Engineer: The target is Coenzyme Q-binding protein COQ10 START domain-containing protein, with this sequence: MASSFTVITRASVAREELFDLSLDIDAHLASMSASDERAIGGVTSGAIGLGETVTWRARHFGVWFTMTSRITALDRPARFVDDQTRGPFRSFRHEHVFEDDGDGGTVMTDTLTLASPVFGALAERLILVPYLRRLIVERNRHLVDALDAR

The starting binder is: SISKEMILRVLRKQLKALEKRLKKVEKKMEEDDDDDDDAEEAAFIKKMLRKGIAVNKKLIRVLEQ

Structure prediction before any mutation:
Amino acid sequence: MASSFTVITRASVAREELFDLSLDIDAHLASMSASDERAIGGVTSGAIGLGETVTWRARHFGVWFTMTSRITALDRPARFVDDQTRGPFRSFRHEHVFEDDGDGGTVMTDTLTLASPVFGALAERLILVPYLRRLIVERNRHLVDALDAR
Amino acid sequence: SISKEMILRVLRKQLKALEKRLKKVEKKMEEDDDDDDDAEEAAFIKKMLRKGIAVNKKLIRVLEQ
């Protein structure tokens, strides 16, 4: 059984800007400094495109993990999806949706769907999901702050 | 709204379950060694179980102070 959660983020910039920054590997790495995250394979800098992969190495709870993600859908500037092709999850999908807010800004919706091969459903919901949700909230804050600084 | 004590109970139960799963995988690897693909999958599961155990132990330690 898979767990799913959604993070909604509001930004005062146009969705094209937030969409493009969200596909920038360098911006992602800057946003994830707490986990010592590195891109070690595939597209390791600049923008990642449809069908391309990136391999991440990151540290969580004192343990190193490696994960490869592929961009499996891309509809600029409205939506893209990345899926795990290899890594610590049985499955992992991250959908990014970008909508105009009617005032020149953006509502960004991140929906993550995941299943862990080693956590039971209760531990997944109580521990892993809140942890991942916090990571996405912080990533999104860094992306928005970076655009606001321009 | 979820208490520290509830989280600790979940983690301790999960840790015991993961340790039991690891022992079973390790015993099966000793008894069943006739296919390289089976050995590779078992090694992967063993690695993931060890990482899960390490994460659970770290979280328990942090919450117990």

Analyst: All structures and binding effects here are computed, and none has been tested by experiment.

Engineer: What does G52Q, in the binder's second helix, do?

Analyst: The starting design has no reliable placement on the target, so G52 has no known partners. The candidate is expected to be a weaker binder. Its placement is also uncertain, leaving no contacts to explain the drop. The start remains the incumbent.

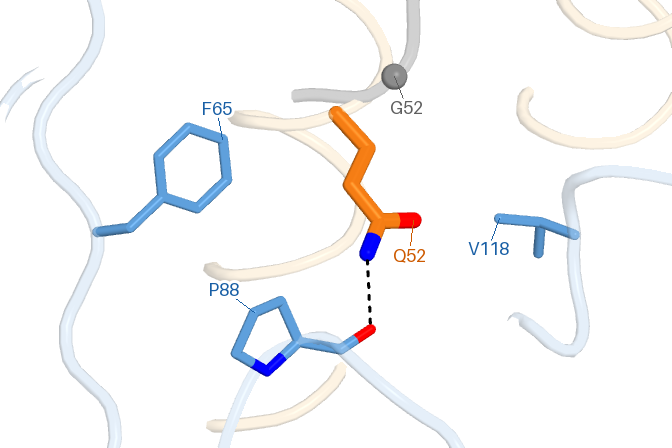
G52Q near target F65, P88 and V118, with the old side chain gray, the new one orange and target residues blue. These views use one predicted model apiece and draw its polar contacts as dashes; the text follows the consensus of the predictions, so the two can differ.

Engineer: What about F44H with K58N, on the same helix?

Analyst: Neither old residue has a dependable contact. The predicted effect is positive, and both mutations enter the incumbent. The binder now settles into place: H44 lies against target R86 and hydrogen-bonds to the backbone of G87, while N58 bonds to the backbone of target F61. These polar anchors may position the helix, though their contributions can't be separated.

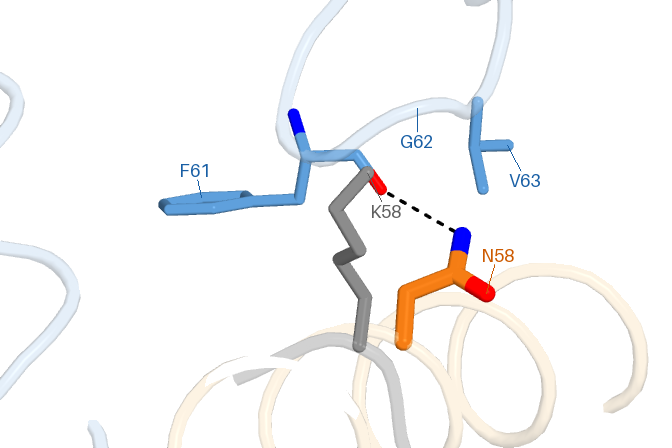
K58N with target F61, G62 and V63.

Engineer: And M48H with N58S, also in the second helix?

Analyst: M48 rests on target P88, and N58 makes that bond to F61. The candidate scores far below the incumbent and loses its defined placement. Histidine may be too polar for the proline ring, or serine too short to reach the backbone.

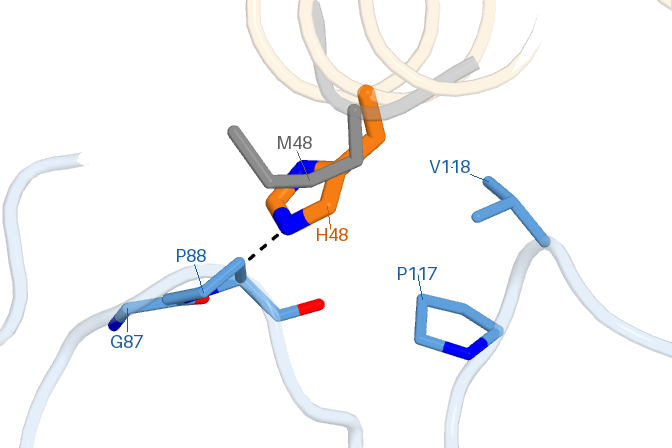
M48H with target G87, P88, P117 and V118.

Engineer: How does N58I fare, replacing the asparagine that bonds to target F61?

Analyst: Computed binding goes down. Isoleucine only grazes target F61 and V63, and its side chain cannot hydrogen-bond, which probably explains the loss. N58 stays.

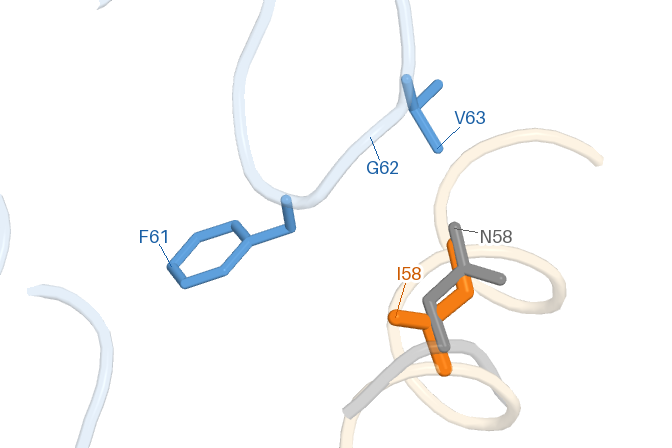
N58I with target F61, G62 and V63.

Engineer: Suppose K51F and N58Y go in together.

Analyst: K51, in the second helix, lies along target V63 and F65 and hydrogen-bonds to the backbone of W64, while N58 holds F61. The pair is predicted to impair binding severely, and the placement becomes unreliable. Both backbone bonds may be lost, but neither mutation can be singled out.

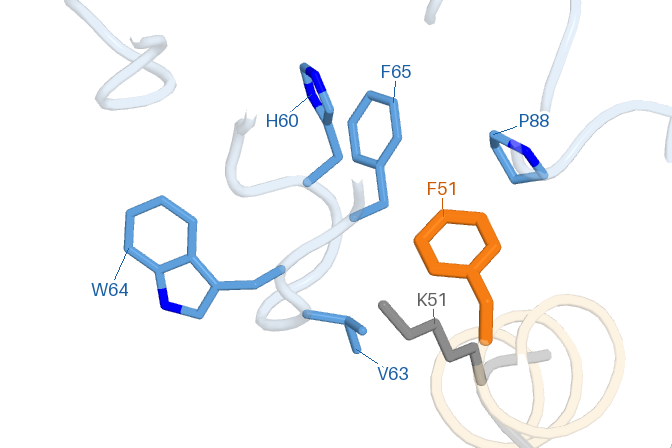
K51F with target H60, V63, W64, F65 and P88.

Engineer: What happens with K51I, at that same contact with target V63, W64 and F65?

Analyst: The predicted effect is negative, with no trustworthy docking. Lysine offers a greasy stem and a polar tip. Isoleucine is only greasy, so it presumably leaves the edge of the target's strand without a bonding partner.

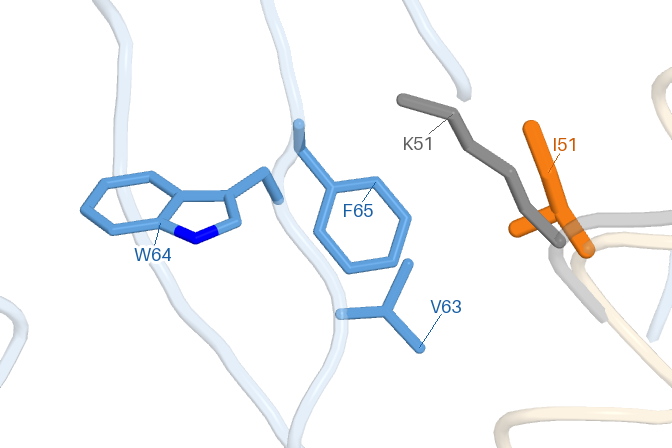
K51I with target V63, W64 and F65.

Engineer: In the first helix, L18 leans on target V118. What does L18N do?

Analyst: It is expected to give a stronger binder and joins the incumbent. N18 hydrogen-bonds to the backbone of V118. Loops often leave backbone groups exposed, and an amide may suit this one better than a purely hydrophobic side chain.

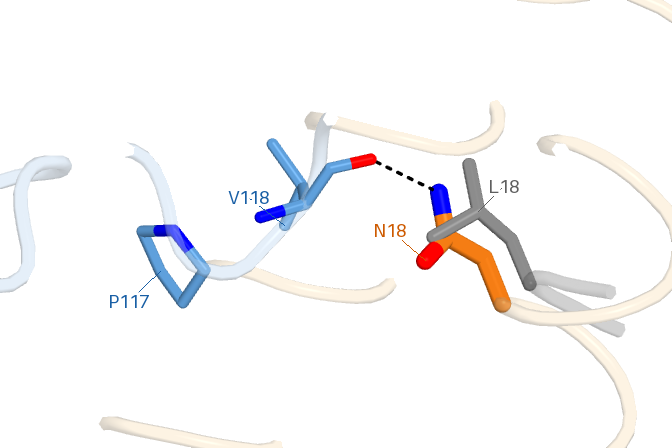
L18N with target P117 and V118.

Engineer: What about K51F by itself?

Analyst: K51 still touches target V63 and F65 and bonds to W64. Computed binding falls sharply, and the binder has no settled position. So phenylalanine is damaging without N58Y. As with isoleucine, the missing polar tip is a likely cause, perhaps compounded by bulk.

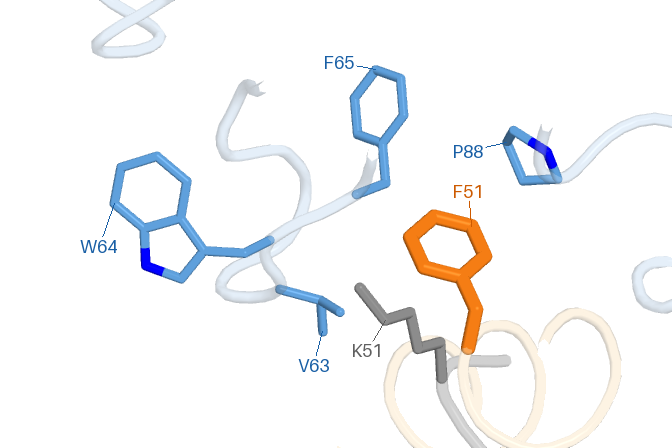
K51F with target V63, W64, F65 and P88.

Engineer: And V55L, in the second helix?

Analyst: V55 nestles among target F61, V63, F65 and F119. The candidate scores below the incumbent. Leucine keeps F61 and F119 but loses V63 and F65, suggesting that this hydrophobic cluster fits valine's compact shape better.

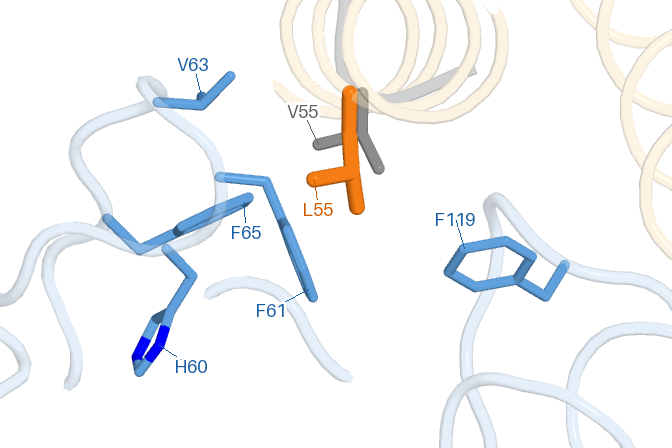
V55L with target H60, F61, V63, F65 and F119.

Engineer: How do M48L and G52W do together?

Analyst: M48 sits on target P88, and G52 just skims target V118. The pair is predicted to impair binding. L48 keeps P88, and W52 reaches target F65, P88, P117, V118, F119 and L128, bonding to the P88 backbone too. Yet binder H44 loses its bond to target G87. The large ring may displace the helix, though leucine could share the blame.

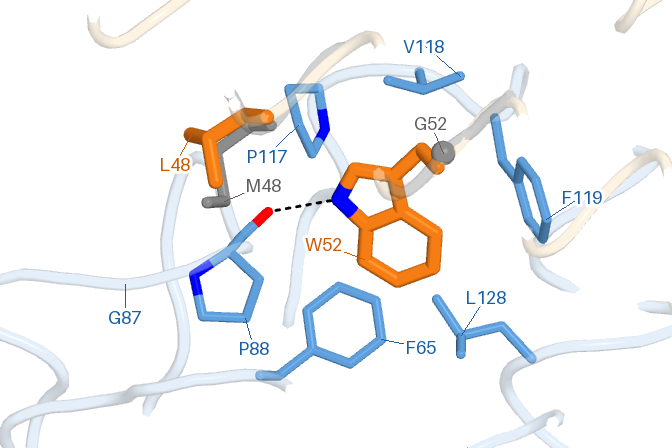
G52W and M48L with target F65, G87, P88, P117, V118, F119 and L128.

Engineer: L11, in the first helix, touches target I127. What about L11F?

Analyst: Computed binding goes down. F11 still meets I127, but binder I7 no longer does. The ring may push its neighbor away without gaining a new partner.

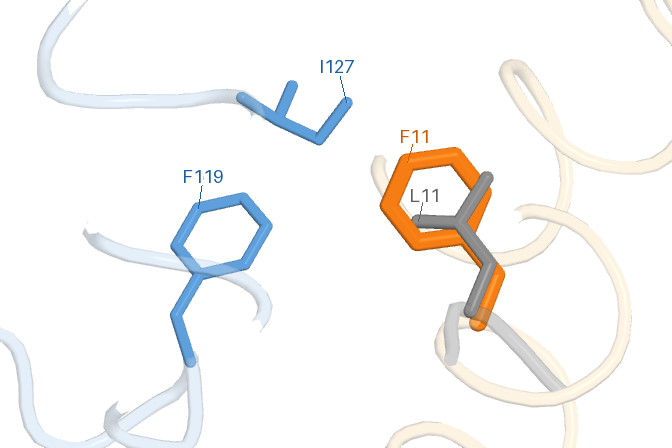
L11F with target F119 and I127.

Engineer: What does N56F do in the second helix?

Analyst: N56 hardly reaches target F119. The mutation is predicted to improve binding and is kept. F56 presses against target F119 and A123, and binder L49 gains target V118. Better hydrophobic packing seems to outweigh the losses: binder I7 leaves target I127, and binder Q14 gives up its bonds to the target backbone at V118 and G120.

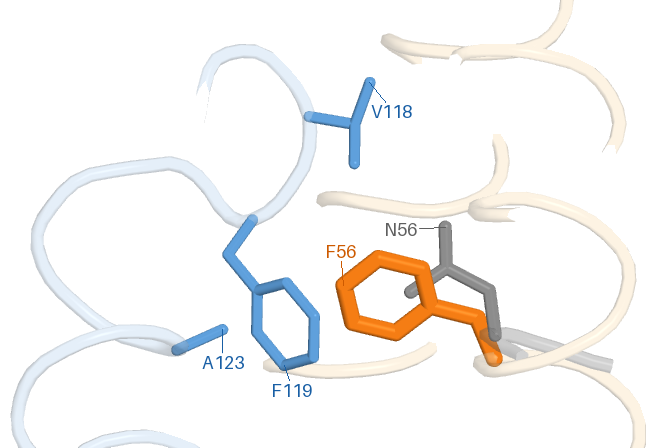
N56F with target V118, F119 and A123.

Engineer: And K51Q, where lysine contacts target V63, W64 and F65?

Analyst: It scores about level with the incumbent, which stays. Q51 preserves the packing and the W64 backbone bond, and binder H44 adds contact with target G87. This suggests that the position needs a long hydrogen-bonding side chain but not a charge.

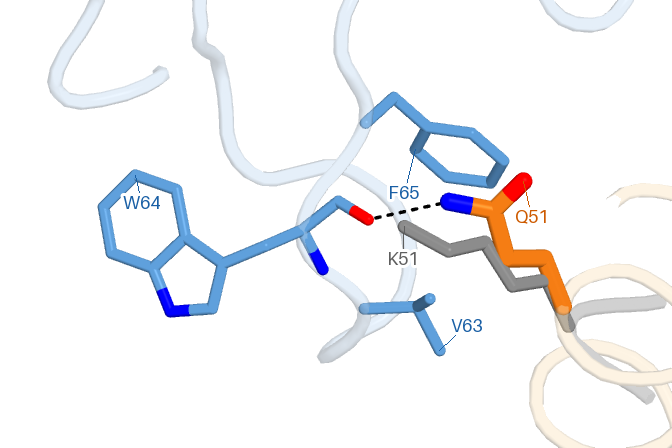
K51Q with target V63, W64 and F65.

Engineer: What if V10I accompanies K51Q?

Analyst: V10, in the first helix, rests on target L122 and A123, and K51 lies along the V63 to F65 strand. Computed binding is essentially unchanged, so neither is adopted. Both new residues keep the old partners, which may be why. Binder H44 again touches target G87, and binder Q14 regains its bond to target V118, with no evident benefit.

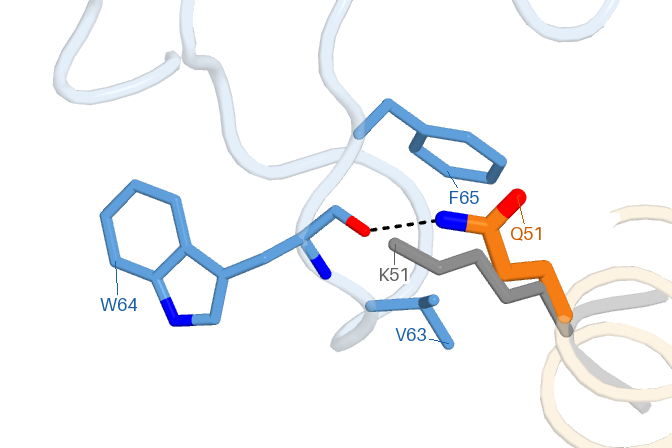
K51Q with target V63, W64 and F65.

Engineer: And M48V with K51Q?

Analyst: M48 covers target P88, while K51 has the same strand contacts. The candidate scores above the incumbent, and both mutations carry forward. V48 and Q51 keep those partners. Binder E41 gains a salt bridge to target R86, and the Q14 and H44 gains recur. Since K51Q alone is neutral, valine probably makes the difference, at least alongside Q51, perhaps by letting the helix sit closer.

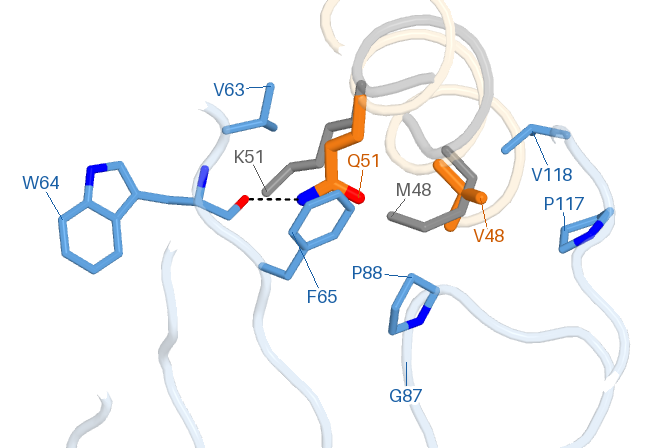
K51Q and M48V with target V63, W64, F65, G87, P88, P117 and V118.

Engineer: What about V10L, at the contact with target L122 and A123?

Analyst: The predicted effect is neutral, so valine stays. Leucine touches the same residues, as isoleucine does, so this spot seems to tolerate various aliphatic shapes.

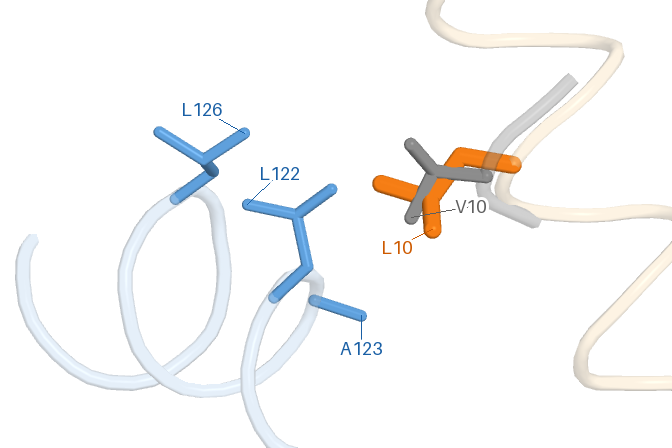
V10L with target L122, A123 and L126.

Engineer: How about R9A in the first helix with E40D in the second?

Analyst: R9 has no lasting contact with the target, and E40 only brushes target R86. Computed binding holds steady, and the incumbent stands. A9 stays clear and D40 remains marginal, so both positions appear peripheral.

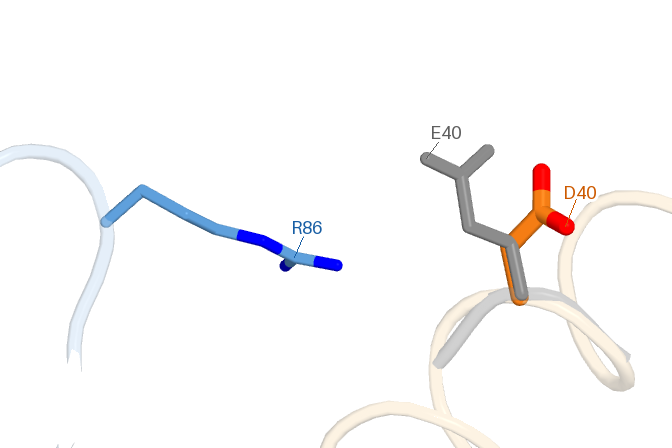
E40D with target R86.

Engineer: And Q14T in the first helix with V55W in the second?

Analyst: Q14 bonds to the backbone of target V118 and touches F119, while V55 sits among target F61, V63, F65 and F119. This candidate is expected to be a weaker binder. T14 keeps F119 but loses the bond. W55 gives up V63 and adds target H60, I127 and Y131.

Elsewhere, binder I7, F56 and N58 gain packing against target I127, V118 and F61 respectively, while binder V10 and F56 lose target L122 and A123 respectively. Either the lost bond or a shift forced by tryptophan could be responsible.

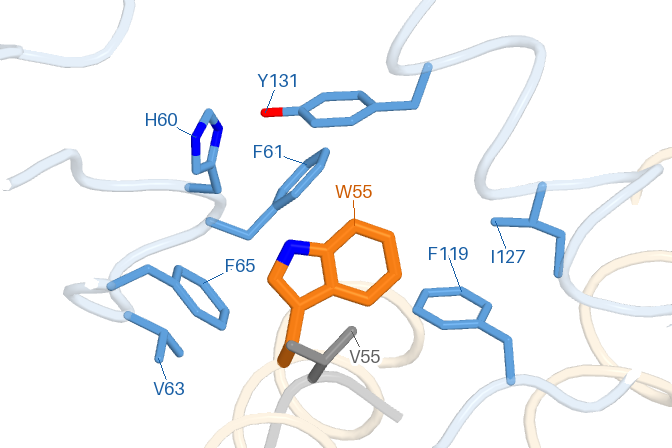
V55W with target H60, F61, V63, F65, F119, I127 and Y131.

Engineer: Which design comes out best overall?

Analyst: The one carrying L18N, F44H, M48V, K51Q, N56F and K58N. It is predicted to bind far better than the start, with a confidently modeled interface: SISKEMILRVLRKQLKANEKRLKKVEKKMEEDDDDDDDAEEAAHIKKVLRQGIAVFKNLIRVLEQ

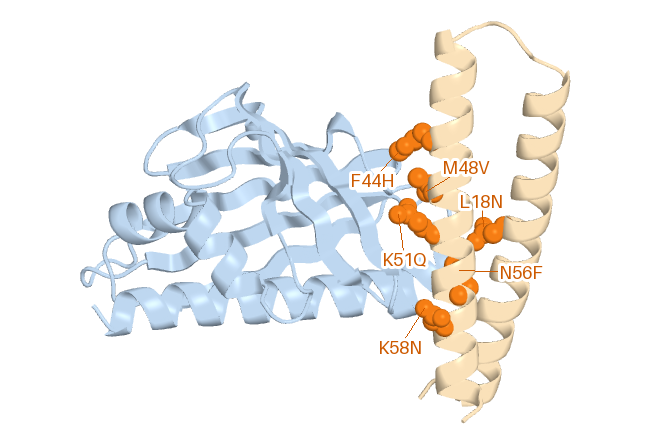
The final complex, with the target pale blue, the binder pale orange and the side chains that differ from the start as orange spheres.

Engineer: What does this target want from a binder?

Analyst: The predictions favor a closely fitted hydrophobic center. Binder V55 suits the cluster of target F61, V63, F65 and F119, and aromatic F56 covers target F119 and A123. Compact V48 rests on target P88, L49 on target V118, and L59 on target F61 and I127. Aliphatic side chains at binder 2, 10 and 11 meet the target's L122 to I127 helix.

Around that center, they favor polar side chains that reach the target's backbone: binder Q14 and N18 to V118, R21 to P117, H44 to G87, glutamine or lysine at 51 to W64, and N58 to F61. Binder E41 adds a salt bridge to target R86.

They disfavor purely hydrophobic residues at binder 51 and 58, and larger side chains at 11, 55 and probably 52. Touching more of the target is no guarantee of better predicted binding, especially when an existing hydrogen bond is lost.